# Single swaps in a nanobody against a Sorangium cellulosum protein

The target is a 23S rRNA-like protein from Sorangium cellulosum, possibly one domain of it. The binder is a 120-residue nanobody.

Target sequence: MSNTDRPLLDHENLDAYRVAIEFLALSVQLLEEIPKERRELRLQLERAAMSLPLNIAEGAGKPSPADRARYHGIARGSAMECATLLDVSRIMGVVQSKDVEQGKRLLSRLAAMLTRMCR

Starting nanobody: DVQLVESGGGLVQPGGSLRLSCAASGDLSGLVAMGWYRQAPGKQRELVATILSSGIERYADSVKGRFTISRDNAKNTVYLQMNSLRPEDTAVYYCNALIVSRSFTVESYWGQGTLVTVSS

Predicted structure:
Amino acid sequence: MSNTDRPLLDHENLDAYRVAIEFLALSVQLLEEIPKERRELRLQLERAAMSLPLNIAEGAGKPSPADRARYHGIARGSAMECATLLDVSRIMGVVQSKDVEQGKRLLSRLAAMLTRMCR
Amino acid sequence: DVQLVESGGGLVQPGGSLRLSCAASGDLSGLVAMGWYRQAPGKQRELVATILSSGIERYADSVKGRFTISRDNAKNTVYLQMNSLRPEDTAVYYCNALIVSRSFTVESYWGQGTLVTVSS
Repeated sequence: MSNTDRPLLDHENLDAYRVAIEFLALSVQLLEEIPKERRELRLQLERAAMSLPLNIAEGAGKPSPADRARYHGIARGSAMECATLLDVSRIMGVVQSKDVEQGKRLLSRLAAMLTRMCR
Repeated sequence: DVQLVESGGGLVQPGGSLRLSCAASGDLSGLVAMGWYRQAPGKQRELVATILSSGIERYADSVKGRFTISRDNAKNTVYLQMNSLRPEDTAVYYCNALIVSRSFTVESYWGQGTLVTVSS
């Protein structure tokens, strides 16, 4: 049973941050493969992927549980956006299905962490 | 204070094989990725292969099916098995590590490189 009134442990935020950085590393590699003509797709994926570690770090620095939960919720929303952008990339034929599945596994793990940290 | 030491480069004929090693030392807590990049003269450094701490492997299209990245966590060593080598694989190969510190800082570390020459 999670206790939403307790402060999050530093290692929980760090663990989520590390998974977010793993996803960002994957995204940077995928962005090198997406044609530069797909400017809007590339920009949206880059922005959404960067939002993950930034909002986790921002929440980790907040003293109130409510503020921390808000930033973790923003990061969770960005994880959903990343999953959608990976699907769009596969449909457009610019990212392989294997890479989409790998990215979604990281995002699913991250989303589960963020959901627990919002409570 | 992370050090990466590459080895295993050399001269090899087209179609041959080499195995590169990258031994990591120092404080490796927070390691999230290791990989291999290469730089041919006059070209930009490019990704060859990477392995995330989650176990996810990625390869440049030009090396898929020929190169395999692997990790030995007990030795803190990452390997690149290069098969069916071609002259266009000639480059200096660099090991890279990404580490996330306890202060939420992403740190990137590079080895000094090992030369691979593919020539008849």

The site is helical. It runs from target N13 to E33 and takes in A60, D99, Q102 and L106, mixing hydrophobic and charged side chains. Numbering is sequential along each chain and follows no antibody scheme.

All structures and binding effects are computed, not measured. Each design makes one swap in the incumbent, the best design so far, which is initially the starting nanobody.

## 1. Position 58 in CDR2

Given R to Y at position 58, the binder is predicted to bind less readily. R58 lies against target L26 and Q29 and forms salt bridges with E33 and D99. Tyrosine hydrogen bonds to E33 and the Q29 backbone but loses L26 and both salt bridges. Neutral hydrogen bonds seem a poor substitute for a positive charge here, and R58 stays.

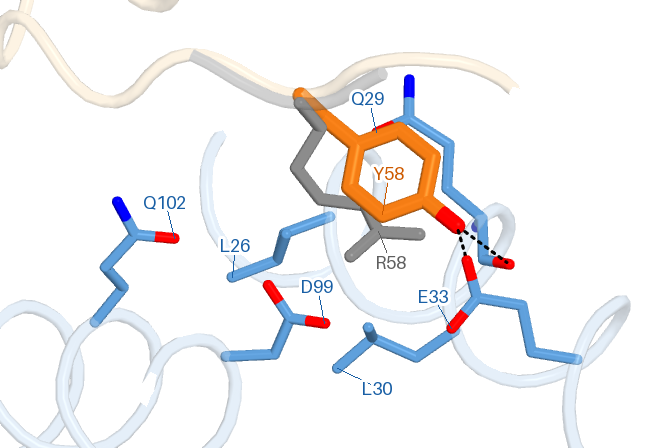
R to Y at position 58 near target L26, Q29, E33 and D99, with the old side chain gray, the new one orange and target residues blue. The close-ups each come from a single predicted structure, whose polar contacts are dashed; some don't hold up in repeat predictions, and the text doesn't count them.

## 2. Position 29 in CDR1

If S to F at position 29 is made, predicted binding is about the same. Serine only grazes target R18, whereas phenylalanine rests on L14, and binder F104 gains target A57. However, binder L47 loses target Q29, R58 loses L26, and S53 loses its hydrogen bond to E22. The gains and losses may cancel, and the incumbent stands.

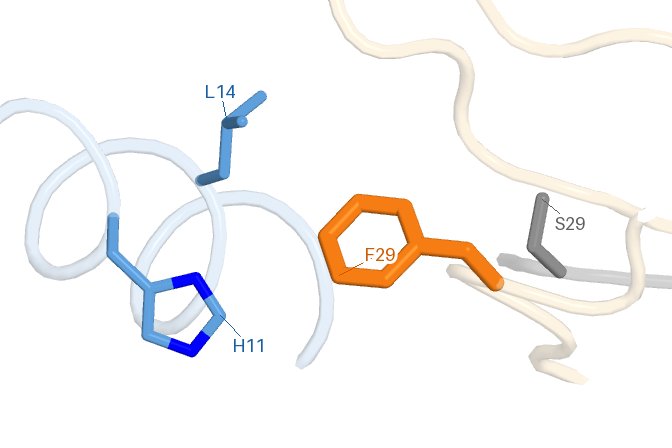
S to F at position 29, with target H11 and L14.

## 3. Position 104 in CDR3

With F to Y at position 104, modelled binding holds steady. F104 sits against target N13, L14, Y17 and A60, and its backbone hydrogen bonds to Y17. Tyrosine keeps all this and adds hydrogen bonds to N13 and the L14 backbone. These may only repay the cost of taking a hydroxyl out of water. The swap is not kept.

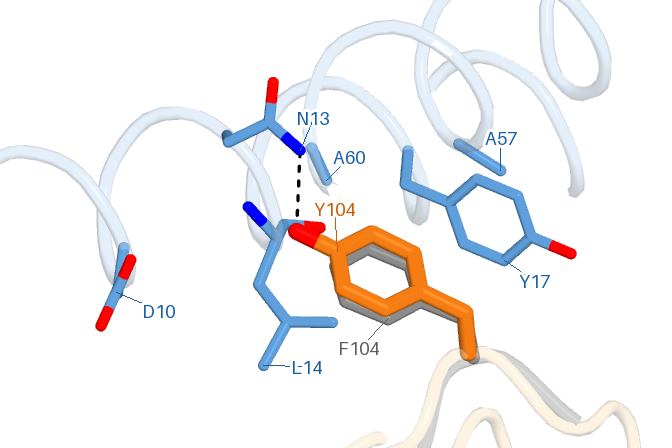
F to Y at position 104, with target N13, L14, Y17 and A60.

## 4. Position 104 in CDR3

Carrying F to N at position 104, the binder is expected to bind far less readily. The variant cannot be placed on the target with confidence, so its contacts are unknown. Small, polar asparagine presumably cannot cover target L14, Y17 and A60 as an aromatic ring does. F104 remains.

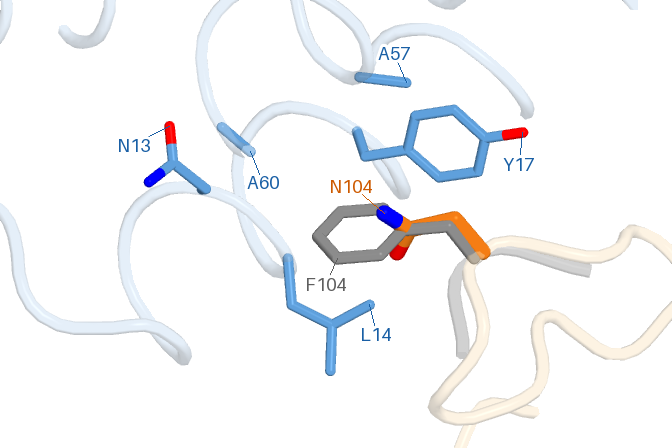
F to N at position 104, overlaid on the earlier design's pose, with target N13, L14, Y17 and A60.

## 5. Position 52 in CDR2

If T replaces L at position 52, the binder is predicted to bind far worse. Leucine lies against target E22. Threonine still touches E22 and adds a hydrogen bond to it, but is shorter and more polar. Hydrophobic bulk appears to matter more here than that bond, and the swap is dropped.

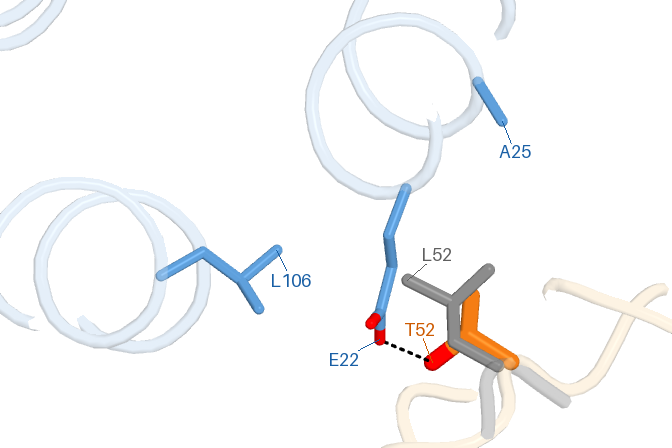
L to T at position 52, with target E22, A25 and L106.

## 6. Position 106 in CDR3

With V to M at position 106, computed binding weakens. Both side chains contact target I21, and binder F104 gains target A57, so the contacts do not explain the decline. Flexible methionine may cost more to hold still than compact valine. V106 is retained.

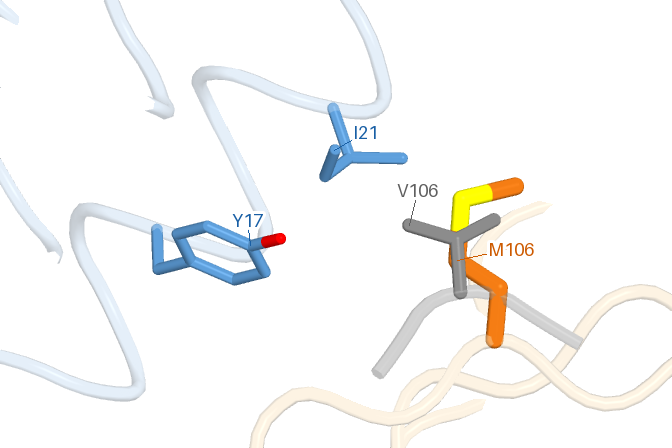
V to M at position 106, with target Y17 and I21.

## 7. Position 102 in CDR3

Given R to W at position 102, the binder is expected to bind less readily. Arginine only brushes target L14, while tryptophan settles against it, and binder F104 again reaches target A57. The added packing leaves the loss unexplained, although arginine's charge may suit the nearby target D10. The incumbent is unchanged.

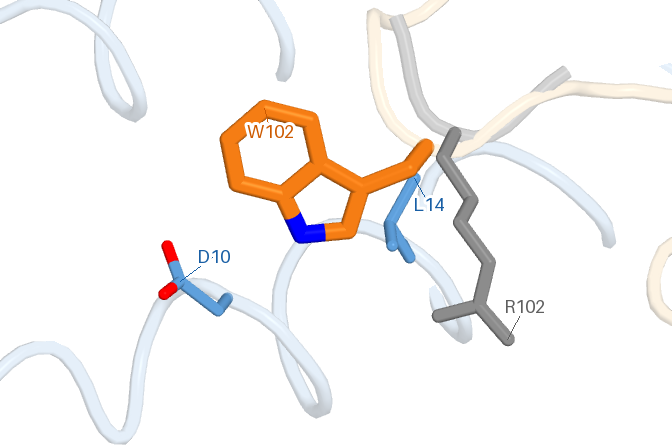
R to W at position 102, with target D10 and L14.

## 8. Position 53 in CDR2

If S to G at position 53 is made, predicted binding is worse. The serine hydroxyl hydrogen bonds to target E22, whereas glycine bonds to it through the backbone. Binder F104 gains target A57, but losing the hydroxyl, and perhaps loosening the loop, appears to count for more. S53 stays.

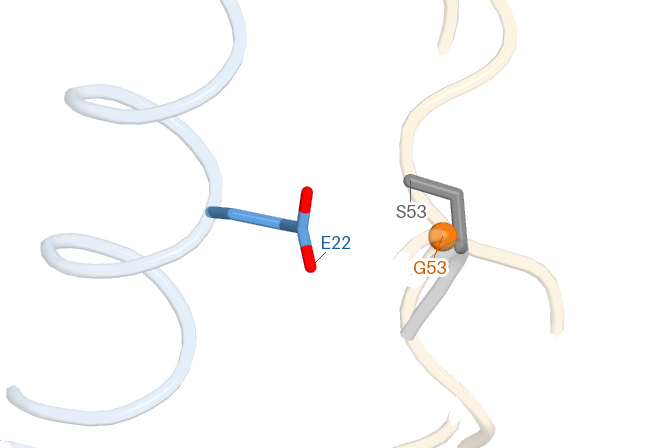
S to G at position 53, with target E22.

## 9. Position 56 in CDR2

With I to L at position 56, modelled binding weakens sharply. Isoleucine meets target Q102 and L106, but leucine reaches only Q102. The two are isomers, so side-chain shape and the hydrophobic contact with L106 probably account for the difference. The swap is discarded.

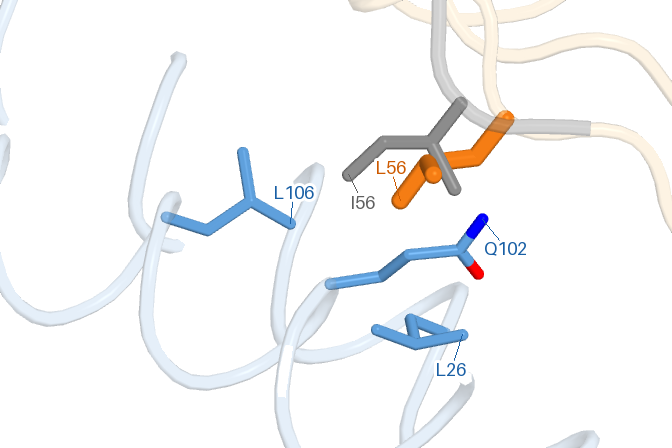
I to L at position 56, with target L26, Q102 and L106.

## 10. Position 53 in CDR2

Carrying S to L at position 53, the binder is predicted to bind less readily. Leucine cannot make serine's hydrogen bond to target E22 and hardly reaches that residue. Binder V100 also loses its backbone bond to target R18, while F104 gains A57. Together with the glycine result, this suggests that E22 prefers a hydroxyl partner, and S53 remains.

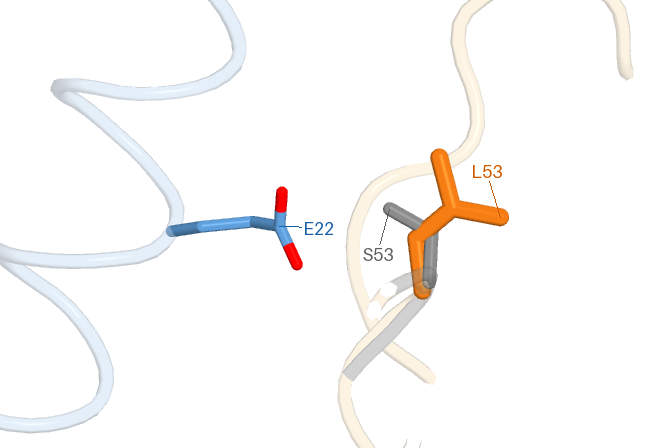
S to L at position 53, with target E22.

## 11. Position 30 in CDR1

If G to E at position 30 is made, the binder is expected to bind about equally well. Glycine scarcely meets target R18. Glutamate contacts L14 and R18 and forms a salt bridge with R18, but approaches the like-charged D15. Binder V100 loses its backbone bond to R18, and F104 gains target A57. Attraction and repulsion may balance, and the incumbent stands.

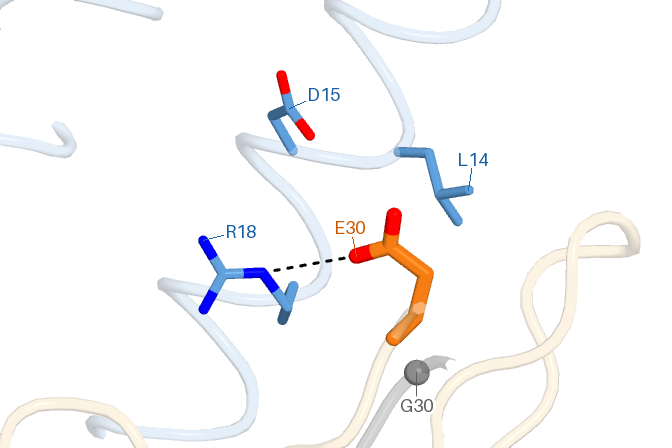
G to E at position 30, with target L14, D15 and R18.

## 12. Position 100 in CDR3

With V to T at position 100, predicted binding improves. Both residues lie against target Y17, R18 and I21. The backbone bond to R18 disappears, and binder F104 gains target A57, a contact also seen in weaker designs. The contacts therefore do not explain the gain, though threonine keeps valine's branched shape and may better suit partly polar surroundings. This design becomes the incumbent.

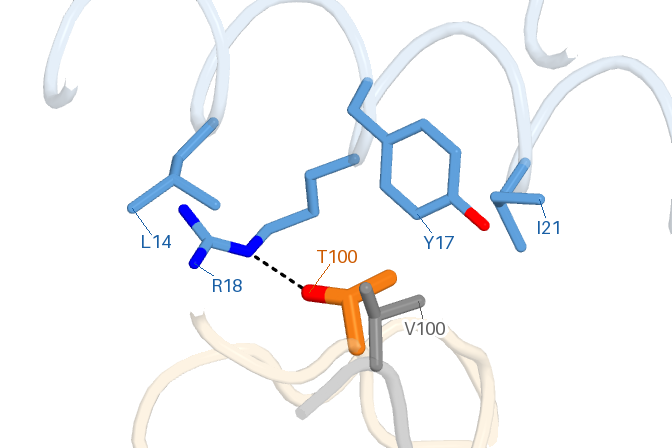
V to T at position 100, with target Y17, R18 and I21.

## 13. Position 104 in CDR3

Given F to Y at position 104, now alongside T100, the binder is predicted to bind more readily. Both rings contact target N13, L14, Y17, A57 and A60, and the backbone bond to Y17 persists, so no new contact accounts for the gain. The same swap is neutral in design 3, which suggests that its value depends on the surrounding loop. Y104 joins T100 in the incumbent.

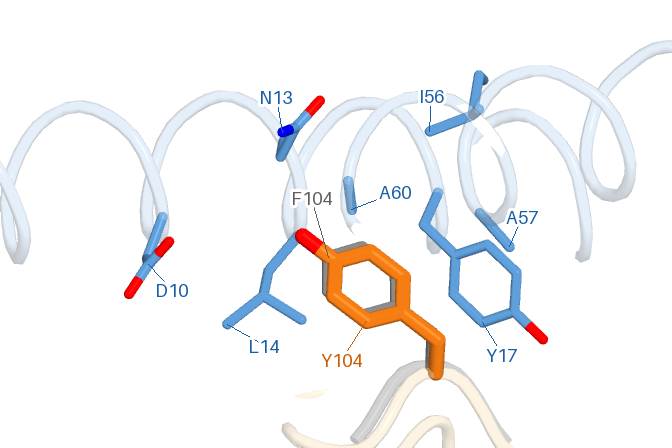
F to Y at position 104, with target N13, L14, Y17, A57 and A60.

## 14. Position 58 in CDR2

If R to N at position 58 is made, modelled binding is worse. Asparagine keeps target Q29 but gives up L26 and the salt bridges to E33 and D99. Hydrogen bonds from binder T50 to Q29 and from S53 to E22 also vanish. As with tyrosine, the missing charge and reach are the likely cause, and R58 stays.

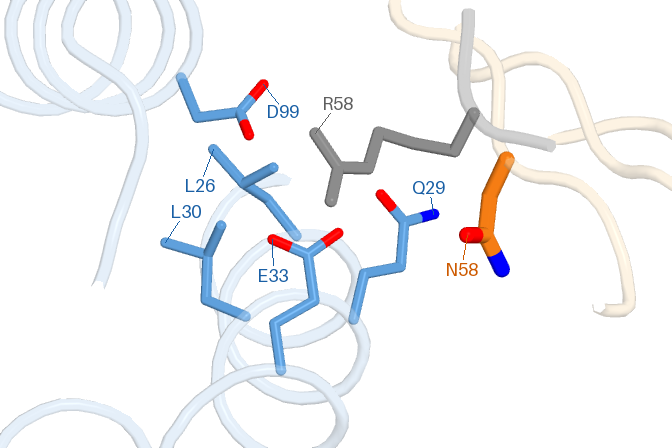
R to N at position 58, with target L26, Q29, E33 and D99.

## 15. Position 105 in CDR3

With T to G at position 105, computed binding holds steady. Either residue makes only a glancing contact with target Y17, so this side chain appears to contribute little. The incumbent keeps T105.

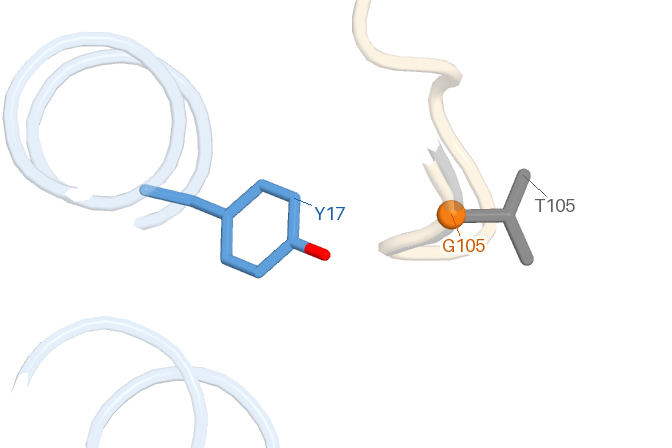
T to G at position 105, with target Y17.

## 16. Position 102 in CDR3

Carrying R to P at position 102, the binder is expected to bind less readily. In this incumbent, arginine rests on target L14, which proline only skims. Proline also constrains the backbone. Since tryptophan contacts L14 and still does worse, the loss of charge common to both swaps may matter. R102 remains.

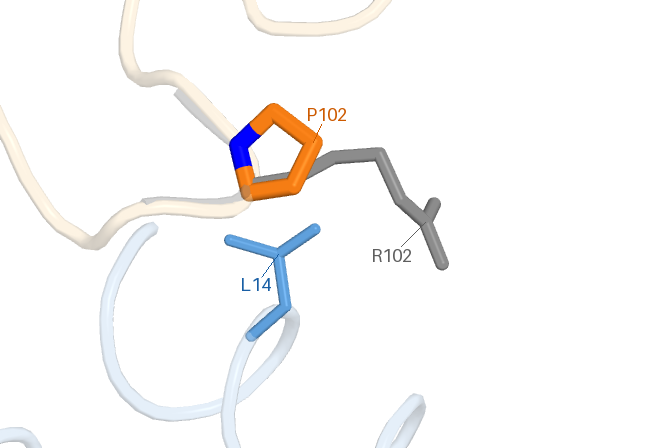
R to P at position 102, with target L14.

## 17. Position 52 in CDR2

If L to F at position 52 is made, the binder is predicted to bind better. Leucine in this incumbent touches target E22 and L26. Phenylalanine keeps both and extends to A25 and Q29. A broad ring probably covers this stretch of helix more fully, consistent with the poor result for the smaller threonine. The swap is kept.

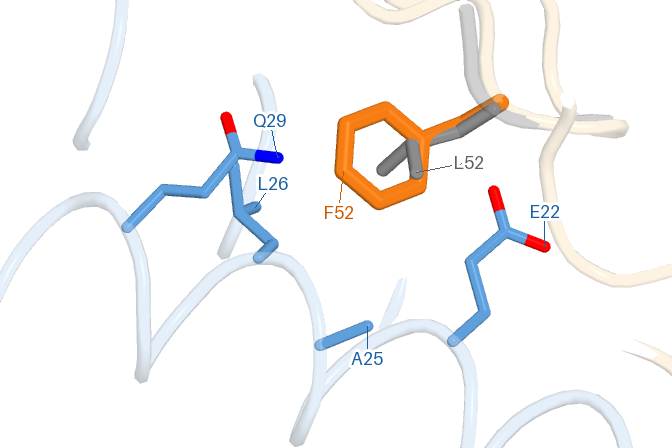
L to F at position 52, with target E22, A25, L26 and Q29.

## Best design and what the target favors

The best design combines V to T at position 100, F to Y at position 104 and L to F at position 52. It is predicted to bind far better than the start, with a confidently modelled interface.

Final nanobody: DVQLVESGGGLVQPGGSLRLSCAASGDLSGLVAMGWYRQAPGKQRELVATIFSSGIERYADSVKGRFTISRDNAKNTVYLQMNSLRPEDTAVYYCNALITSRSYTVESYWGQGTLVTVSS

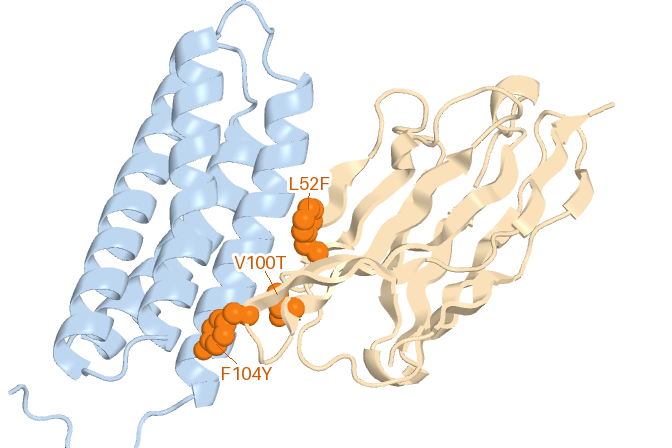
The final complex, with the target pale blue, the binder pale orange and the side chains that differ from the start as orange spheres.

The predictions favor an interface carried by CDR2 and CDR3. In CDR2, they favor an aromatic ring at position 52 over target E22, A25, L26 and Q29, and serine at 53 to hydrogen bond with E22. Isoleucine at 56 reaches target L106, and arginine at 58 pairs with E33 and D99.

In CDR3, they favor an aromatic residue at 104 against target L14, Y17 and A60, with tyrosine preferred once T100 is present. Small branched side chains suit positions 100 and 106 beside target I21, and arginine is the best residue tried at 102. The swaps tried at binder positions 29, 30 and 105 make little predicted difference.

The predictions argue against small polar residues at 52 or 104, removing the hydroxyl at 53, leucine at 56, methionine at 106, and uncharged replacements at 58 or 102. An added hydrogen bond or salt bridge does not by itself ensure better predicted binding at this site.